Researcher: How can an antibody grip a surface where aromatic rings and methionines mix with charged side chains and exposed backbone? That is the problem at this site of helices and loops on the bacterial protein TrpR, YerC/YecD.

The target sequence is: MELEKQLQSKETRELARAILRLRNEEEALMFFRDLFTLEELADASRRWAVARMLEKKMTFDEIERKTGMSSATIARVNYWIHHGMGGYKLMLKRCS

The starting antibody Fv is: VH: QVQLQESGPGLVKPSQTLSLTCSFSGFSLSTPGMGVGWIRQPSGKGLEWLAYIFWDDDKGYNPSLKSRLTISKDTSKNQVSLKITSVTAADTAVYFCARIALGVLDYWGQGTLVTVSS VL: DIQMTQSTSSLSASVGDRVTITCRASQRVLEFLAWYQQKPGKAVKLLIYYASNLESGVPSRFSGSGSGTDYTLTISSLQQEDFATYFCQQHLTGSYTFGQGTKLEIK

Structure prediction before any mutation:
Amino acid sequence: MELEKQLQSKETRELARAILRLRNEEEALMFFRDLFTLEELADASRRWAVARMLEKKMTFDEIERKTGMSSATIARVNYWIHHGMGGYKLMLKRCS
Amino acid sequence: QVQLQESGPGLVKPSQTLSLTCSFSGFSLSTPGMGVGWIRQPSGKGLEWLAYIFWDDDKGYNPSLKSRLTISKDTSKNQVSLKITSVTAADTAVYFCARIALGVLDYWGQGTLVTVSS
Amino acid sequence: DIQMTQSTSSLSASVGDRVTITCRASQRVLEFLAWYQQKPGKAVKLLIYYASNLESGVPSRFSGSGSGTDYTLTISSLQQEDFATYFCQQHLTGSYTFGQGTKLEIK
């Protein structure tokens, strides 16, 4: 599979290095607001919230009722937790 | 350059334990996201999922066979092993291993025939 | 577990034909669906992943589509080397269930 080609791009790696230089929450919010549209930021924020709820062993039904998010979104986040590159697992551990 | 190869006993007697080894190259189970799965195919029949193991030792088994299956890995040797206990004629099949990358079976071995016979 | 059904076990066609093979899931698989090609004496080959993504090195005459529970593999102009058995597989859940297979034969 060639899906990983985007991760190899100069542009993507430079963005990753820029993210590593954020010093605190305030700087992260400033950079994310400029970088993303509000819709993109909201979507990413909801995916992270779902990942945290899934780690706490909340059921899909409970997450749907609490957040109003679609079952498809929850299932996709769950897929990437278990079948992705380990990025969700890594950050869930660090942010416990 | 990703390659997988199965090895097994060829012939196993009923009630014994079947042991299979997948030897692979071109990737490592030290890489986050990488896994190996086992699939079997009885003669003239479809593909049946057996088990998987990932780089972080996350494992899964086919529920109908779970009590008889054990999967393990040796990351330093680039090997994954599968054991099936208490075999019967129903376990006669070609056994495949395959790489799992991002949840997809993108490279398969050639398969190894195992026959369960008295 | 999610059951995968290929209602057609065998399909006859001629070189040059457009062929469609279908796969139905017992519940939504959210486009986490793959198609594989199997020929006697050869390693199984990945054709399509995530319902519609063509694997590198697979001819462009192969395509996948579908959503929800209904998925299709299409071969736009059948070639001699395409006579094989085709399997769908859901990869949404860790049970990784396969369809029964559809054998594509020379008419």

Modeller: All structures and binding effects here are computed, and nothing is measured. H: and L: mark the heavy and light chains, target residues have no prefix, and each chain is numbered sequentially.

At the start, H:Asp56 and H:Asp58 form salt bridges with Lys89. The CDR-H3 loop, L:Tyr49 and L:Glu55 gather around Met1, while L:Phe32, L:His91 and L:Leu92 meet Tyr79. Each candidate is built on and compared with the best design so far, the incumbent.

Researcher: What does H:Trp55Phe+H:Ala101Phe do?

Modeller: It is predicted to boost binding and becomes the incumbent. In CDR-H2, the smaller ring at H:55 rests on Met85 instead of Gly86. In CDR-H3, alanine only grazes Met1, whereas phenylalanine packs against Met1 and Glu4. H:Pro32 also gains Met85, and H:Leu102 gains Trp80. More nonpolar surface is probably buried, but neither mutation can be credited alone.

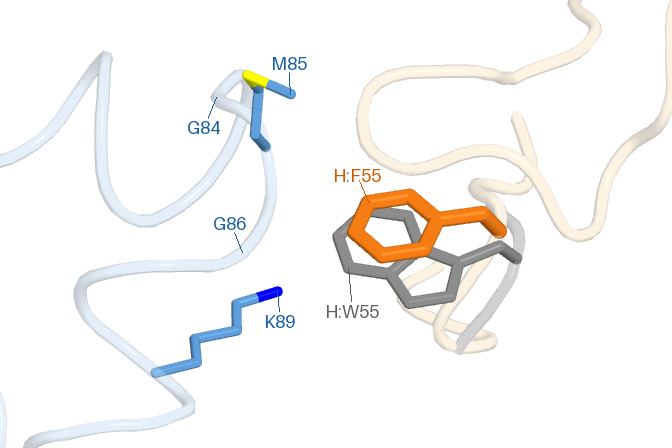
H:Trp55Phe is shown with the old side chain gray, the new one orange, and target residues Gly84, Met85, Gly86 and Lys89 blue. Only one of the repeated predictions is pictured each time, with dashes for its possible hydrogen bonds; the text follows the consensus of the predictions, so the two can differ.

Researcher: What about H:Leu102His in CDR-H3?

Modeller: The predicted effect is negative, so leucine stays. Histidine keeps the packing against Glu4, Trp80, Gly84 and Met85 and the backbone hydrogen bond to Tyr79. It adds hydrogen bonds to Glu4 and the His83 backbone, so the contacts do not explain the decline.

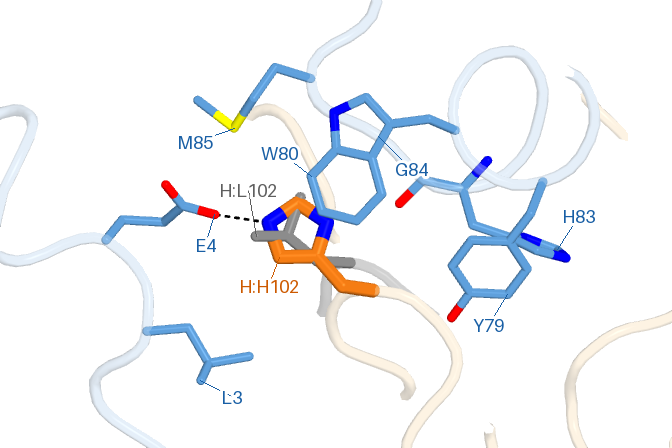
H:Leu102His is shown with Glu4, Tyr79, Trp80, His83 and Met85.

Researcher: And H:Val104Leu+L:Phe32Tyr?

Modeller: That is predicted to diminish binding sharply. In the incumbent, H:Val104 touches Met1, and L:Phe32 in CDR-L1 lies against Arg76 and Tyr79. The candidate cannot be placed reliably on the target. Both side chains grow, so crowding is possible, but there are no trustworthy new contacts to inspect.

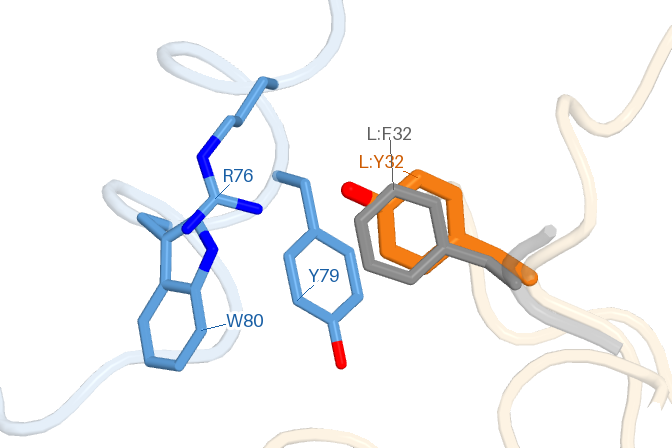
L:Phe32Tyr is shown with Arg76, Tyr79 and Trp80.

Researcher: How does H:Phe54Leu fare?

Modeller: It is predicted to be helpful and is carried forward. The CDR-H2 phenylalanine packs against His83, while leucine only brushes His82 and His83. However, H:Tyr52 now packs against His83, L:His91 settles against Tyr79, and L:Glu31 forms a salt bridge with Arg76, although L:Tyr50 loses Leu3. A smaller side chain that remains nonpolar may let its neighbours seat better.

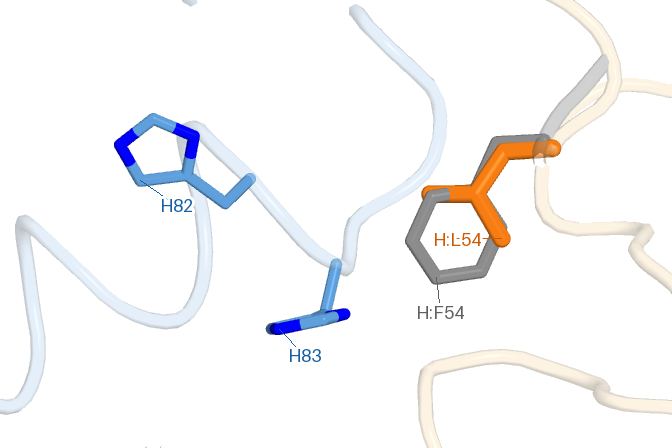
H:Phe54Leu is shown beside His82 and His83.

Researcher: What happens with H:Arg99Trp?

Modeller: It is predicted to be harmful. Neither residue at this CDR-H3 position makes a lasting target contact, so the interface offers no explanation. Arginine might help support the loop's shape.

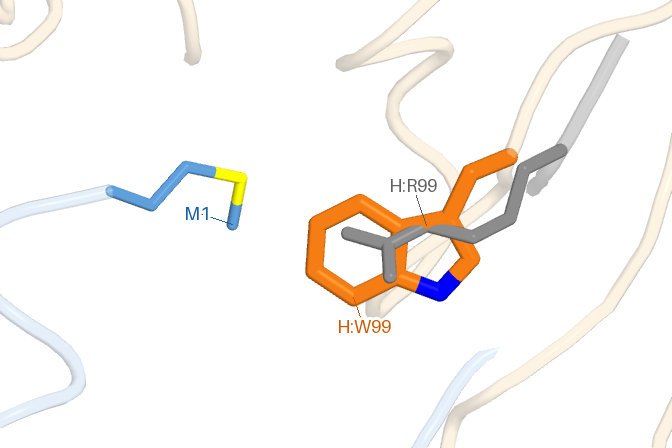
H:Arg99Trp is shown with Met1.

Researcher: And H:Leu102Met+L:Leu92Met?

Modeller: The pair has a negative predicted effect. H:Met102 keeps the backbone bond to Tyr79 and the packing against Trp80 and Met85, but loses Gly84. In CDR-L3, L:92 trades faint contact with Ala75 and Tyr79 for faint contact with Tyr79 and His83. Flexible methionine may fit less snugly, though either mutation could be responsible.

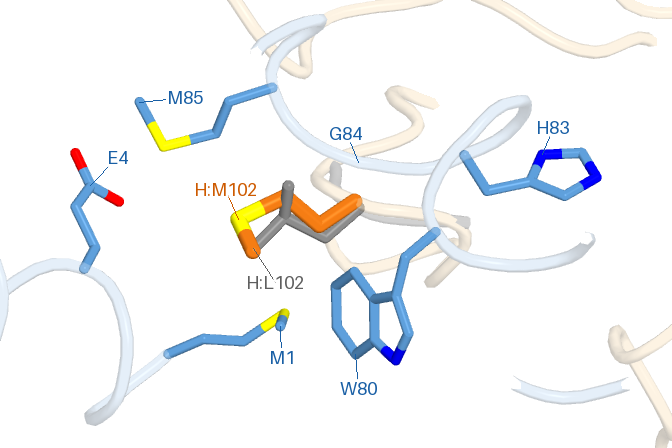
H:Leu102Met is shown with Trp80, His83, Gly84 and Met85.

Researcher: What does L:Phe32Leu+L:Tyr50Thr do?

Modeller: It is predicted to diminish binding. L:Leu32 still reaches Tyr79 but gives up Arg76, and threonine in CDR-L2 loses the tyrosine's glancing contacts with Met1, Tyr79 and Trp80. L:Leu30 gains Ala75, but L:His91 stops packing against Tyr79. The broad rings probably cover this helix better than their smaller replacements.

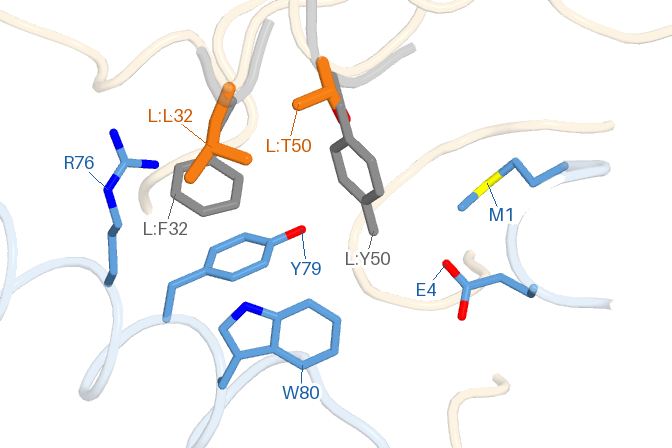
L:Phe32Leu+L:Tyr50Thr is shown with Met1, Arg76, Tyr79 and Trp80.

Researcher: How about H:Phe55Val+H:Leu102Met?

Modeller: This candidate is predicted to be harmful. Valine lacks the phenylalanine's contact with Met85, and H:Met102 again loses Gly84. L:Phe32 also exchanges Arg76 for Trp80. Thinner packing around Gly84 and Met85 is a plausible cause, with each mutation's share unknown.

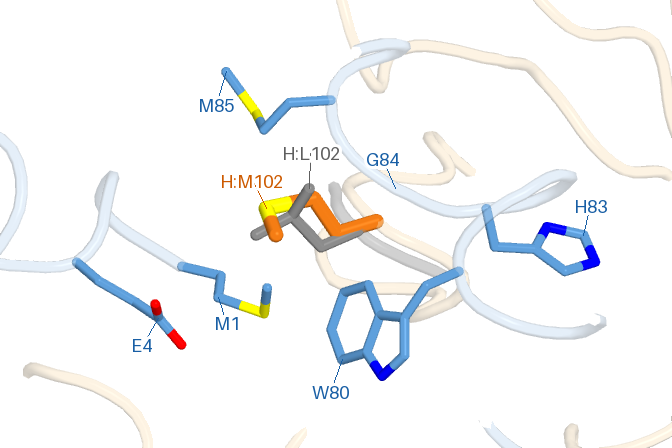
H:Leu102Met is shown among Glu4, Trp80, Gly84 and Met85.

Researcher: And H:Phe101Tyr?

Modeller: It is predicted to be harmless, with no clear gain, so the incumbent stands. Phenylalanine here packs against Met1, and tyrosine against both Met1 and Glu4. The shared ring seems to matter more than the hydroxyl.

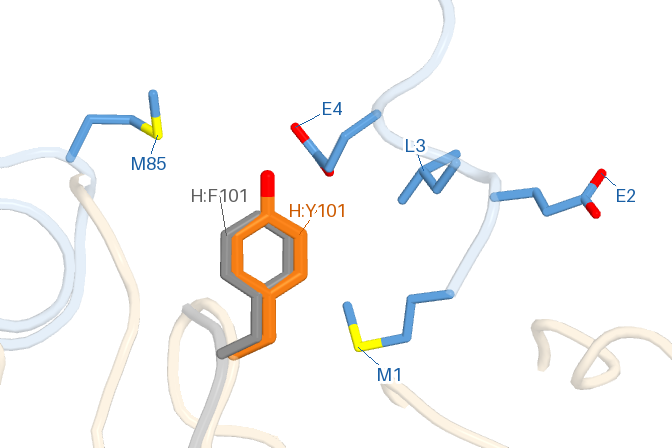
H:Phe101Tyr is shown with Met1, Glu4 and Met85.

Researcher: What about L:Tyr49Ala in the framework?

Modeller: The predicted effect is negative. Alanine loses the ring's contact with Met1. H:Val104 also leaves Met1, and L:His91 loses both its hydrogen bond and its packing with Tyr79. The tyrosine appears to brace neighbouring loops as well as touch the target.

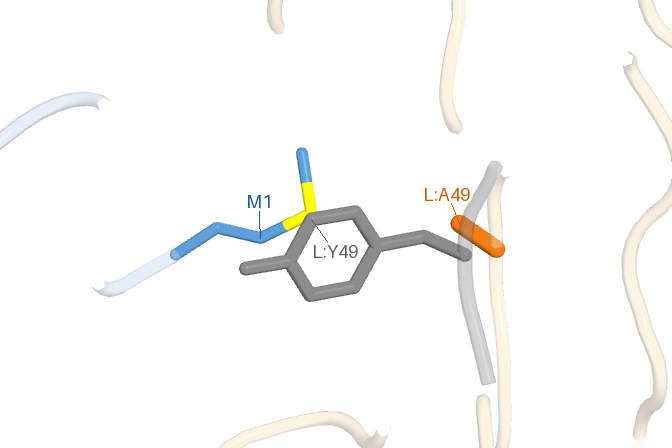
L:Tyr49Ala is shown with Met1.

Researcher: And L:Glu55Ile in CDR-L2?

Modeller: It is predicted to diminish binding. Glutamate packs against Met1 and hydrogen-bonds to its backbone, whereas isoleucine hardly reaches it. A hydrocarbon side chain cannot accept that bond, which probably accounts for the loss.

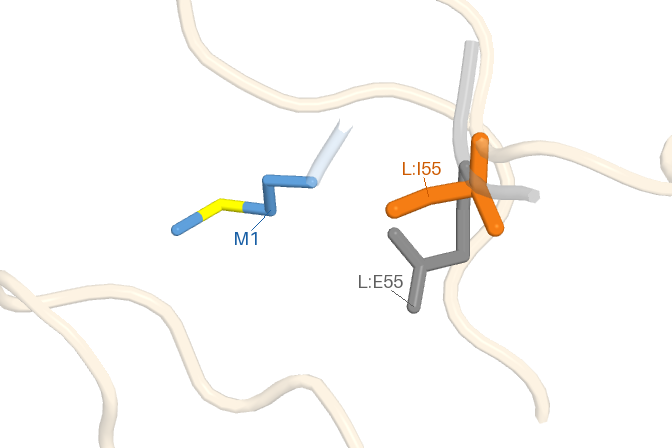
L:Glu55Ile is shown beside Met1.

Researcher: What comes of H:Arg99Trp+L:Leu92Tyr?

Modeller: The predicted effect is strongly negative, and no dependable bound arrangement emerges. Beforehand, H:Arg99 has no persistent target contact and L:Leu92 just skims Ala75 and Tyr79. H:Arg99Trp is already unfavorable alone, so the larger drop suggests that tyrosine adds a penalty in this combination.

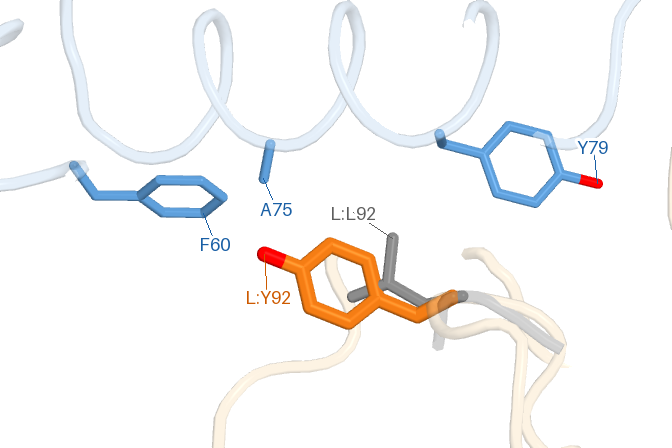
L:Leu92Tyr is shown with the target's Phe60, Ala75 and Tyr79.

Researcher: How does H:Gly60Ala+H:Asp106Ala compare?

Modeller: Its predicted effect is neutral, and it is not adopted. H:60 in CDR-H2 makes no stable target contact with either residue. H:Ala106 in CDR-H3 gives up the aspartate's marginal touch on Met1, and L:Phe32 loses Arg76, apparently at little net cost.

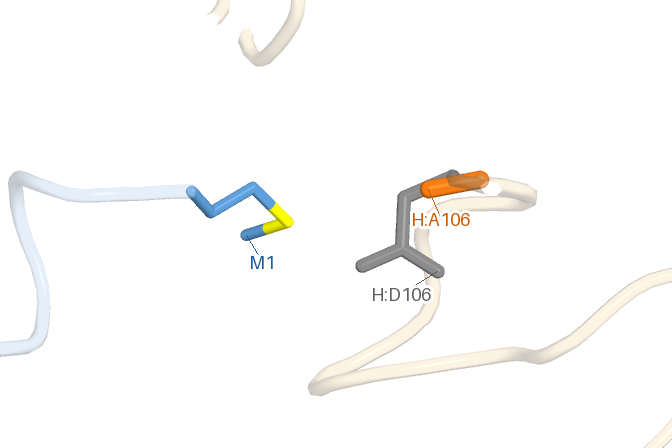
H:Asp106Ala is shown with Met1.

Researcher: And L:Arg28Tyr+L:Glu31Trp in CDR-L1?

Modeller: Together they are predicted to be harmful. Tyrosine loses the arginine's light contact with Ser71 and Ala72, and tryptophan replaces the salt bridge to Arg76 with a mere graze. Losing the charge pairing without gaining packing is a likely cause, though neither mutation is isolated.

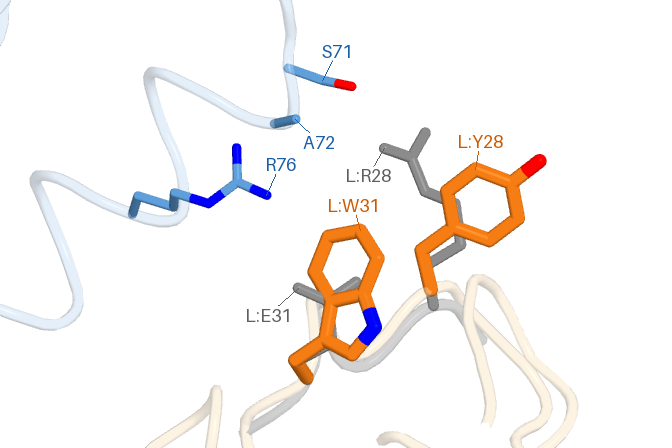
L:Arg28Tyr+L:Glu31Trp is shown with Ser71, Ala72 and Arg76.

Researcher: What does H:Gly60Ala+H:Leu102His do?

Modeller: The predicted effect is positive, and both mutations enter the incumbent. Histidine retains leucine's contacts, adds packing against Leu3 and Glu4, and hydrogen-bonds to Glu4 and the His83 backbone. H:Ala60 still has no lasting target contact. H:Tyr52 gains a hydrogen bond to His83 and L:Leu46 reaches Met1, while H:Phe55 loses Met85 and L:Glu31 loses its salt bridge.

Histidine makes the same hydrogen bonds in the earlier, unfavorable candidate, so those alone cannot explain the gain. Its value may depend on H:Ala60, on H:Leu54 acquired in between, or on both.

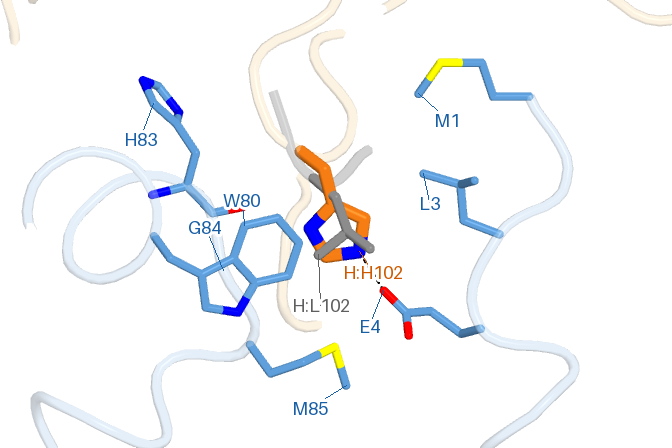
H:Leu102His is shown with Leu3, Glu4, Trp80, His83, Gly84 and Met85.

Researcher: What about H:Asp58Tyr+H:His102Met?

Modeller: It is predicted to diminish binding. In CDR-H2, tyrosine merely packs against His82, where aspartate hydrogen-bonds to it and pairs with Lys89. Methionine loses histidine's bonds to Glu4 and His83, along with packing against Leu3, Glu4 and Gly84. The lost polar interactions at either position could explain the result.

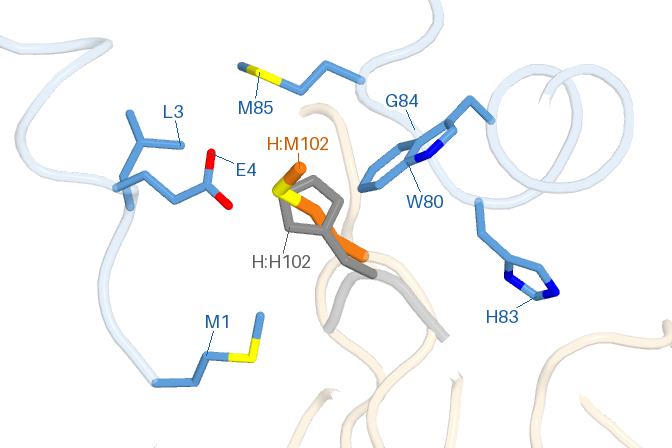
H:His102Met is shown with Leu3, Glu4, Trp80, His83 and Gly84.

Researcher: And H:Leu54Asn+L:Leu92Trp?

Modeller: That pair is predicted to be harmful. Tryptophan turns leucine's faint contacts into packing against the target's Phe60, Ala75 and Tyr79, while H:Phe55 regains Met85 and L:Tyr50 gains Tyr79. But asparagine only brushes His82 and His83, where leucine now packs against His83, and H:Tyr52 loses its hydrogen bond there. Losses around His83 may outweigh the gains, or a large ring at L:92 may carry its own cost.

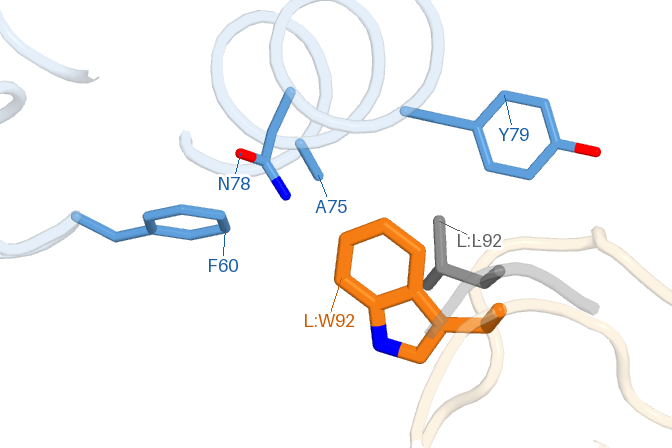
L:Leu92Trp is shown with the target's Phe60, Ala75, Asn78 and Tyr79.

Researcher: Which design is best overall?

Modeller: The one carrying H:Phe54Leu+H:Trp55Phe+H:Gly60Ala+H:Ala101Phe+H:Leu102His. Relative to the start, the predicted effect is strongly positive, and the interface is modelled with confidence.

Its sequence is: VH: QVQLQESGPGLVKPSQTLSLTCSFSGFSLSTPGMGVGWIRQPSGKGLEWLAYILFDDDKAYNPSLKSRLTISKDTSKNQVSLKITSVTAADTAVYFCARIFHGVLDYWGQGTLVTVSS VL: DIQMTQSTSSLSASVGDRVTITCRASQRVLEFLAWYQQKPGKAVKLLIYYASNLESGVPSRFSGSGSGTDYTLTISSLQQEDFATYFCQQHLTGSYTFGQGTKLEIK

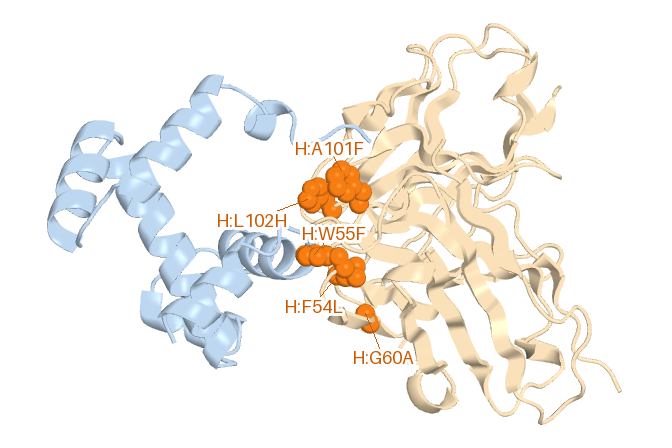
The whole final complex is shown with the target pale blue, the binder pale orange, and side chains that differ from the start as orange spheres.

Researcher: So what does this target want from a binder?

Modeller: The predictions favor enclosing Met1 with an aromatic ring at H:101, together with H:Val104 and L:Tyr49, while L:Glu55 bonds to its backbone. Along the helix bearing Arg76 and Tyr79, they favor keeping L:Phe32 and L:His91. Around His82, His83 and Lys89, they favor nonpolar leucine at H:54, hydrogen bonding from H:Tyr52, and acidic residues at H:56 and H:58. At H:102, histidine combines packing and hydrogen bonding between Glu4 and the stretch from Tyr79 to Met85, but comes out ahead only alongside H:Leu54 and H:Ala60.

They disfavor trimming L:Tyr49, making L:Glu55 hydrophobic, and placing tryptophan at H:99. Methionine at H:102, large rings at L:92, and added bulk at H:104 and L:32 also look unfavorable, though each appears only in paired mutations. Extra contacts do not reliably improve predicted binding here, so each side chain needs judging together with its neighbours.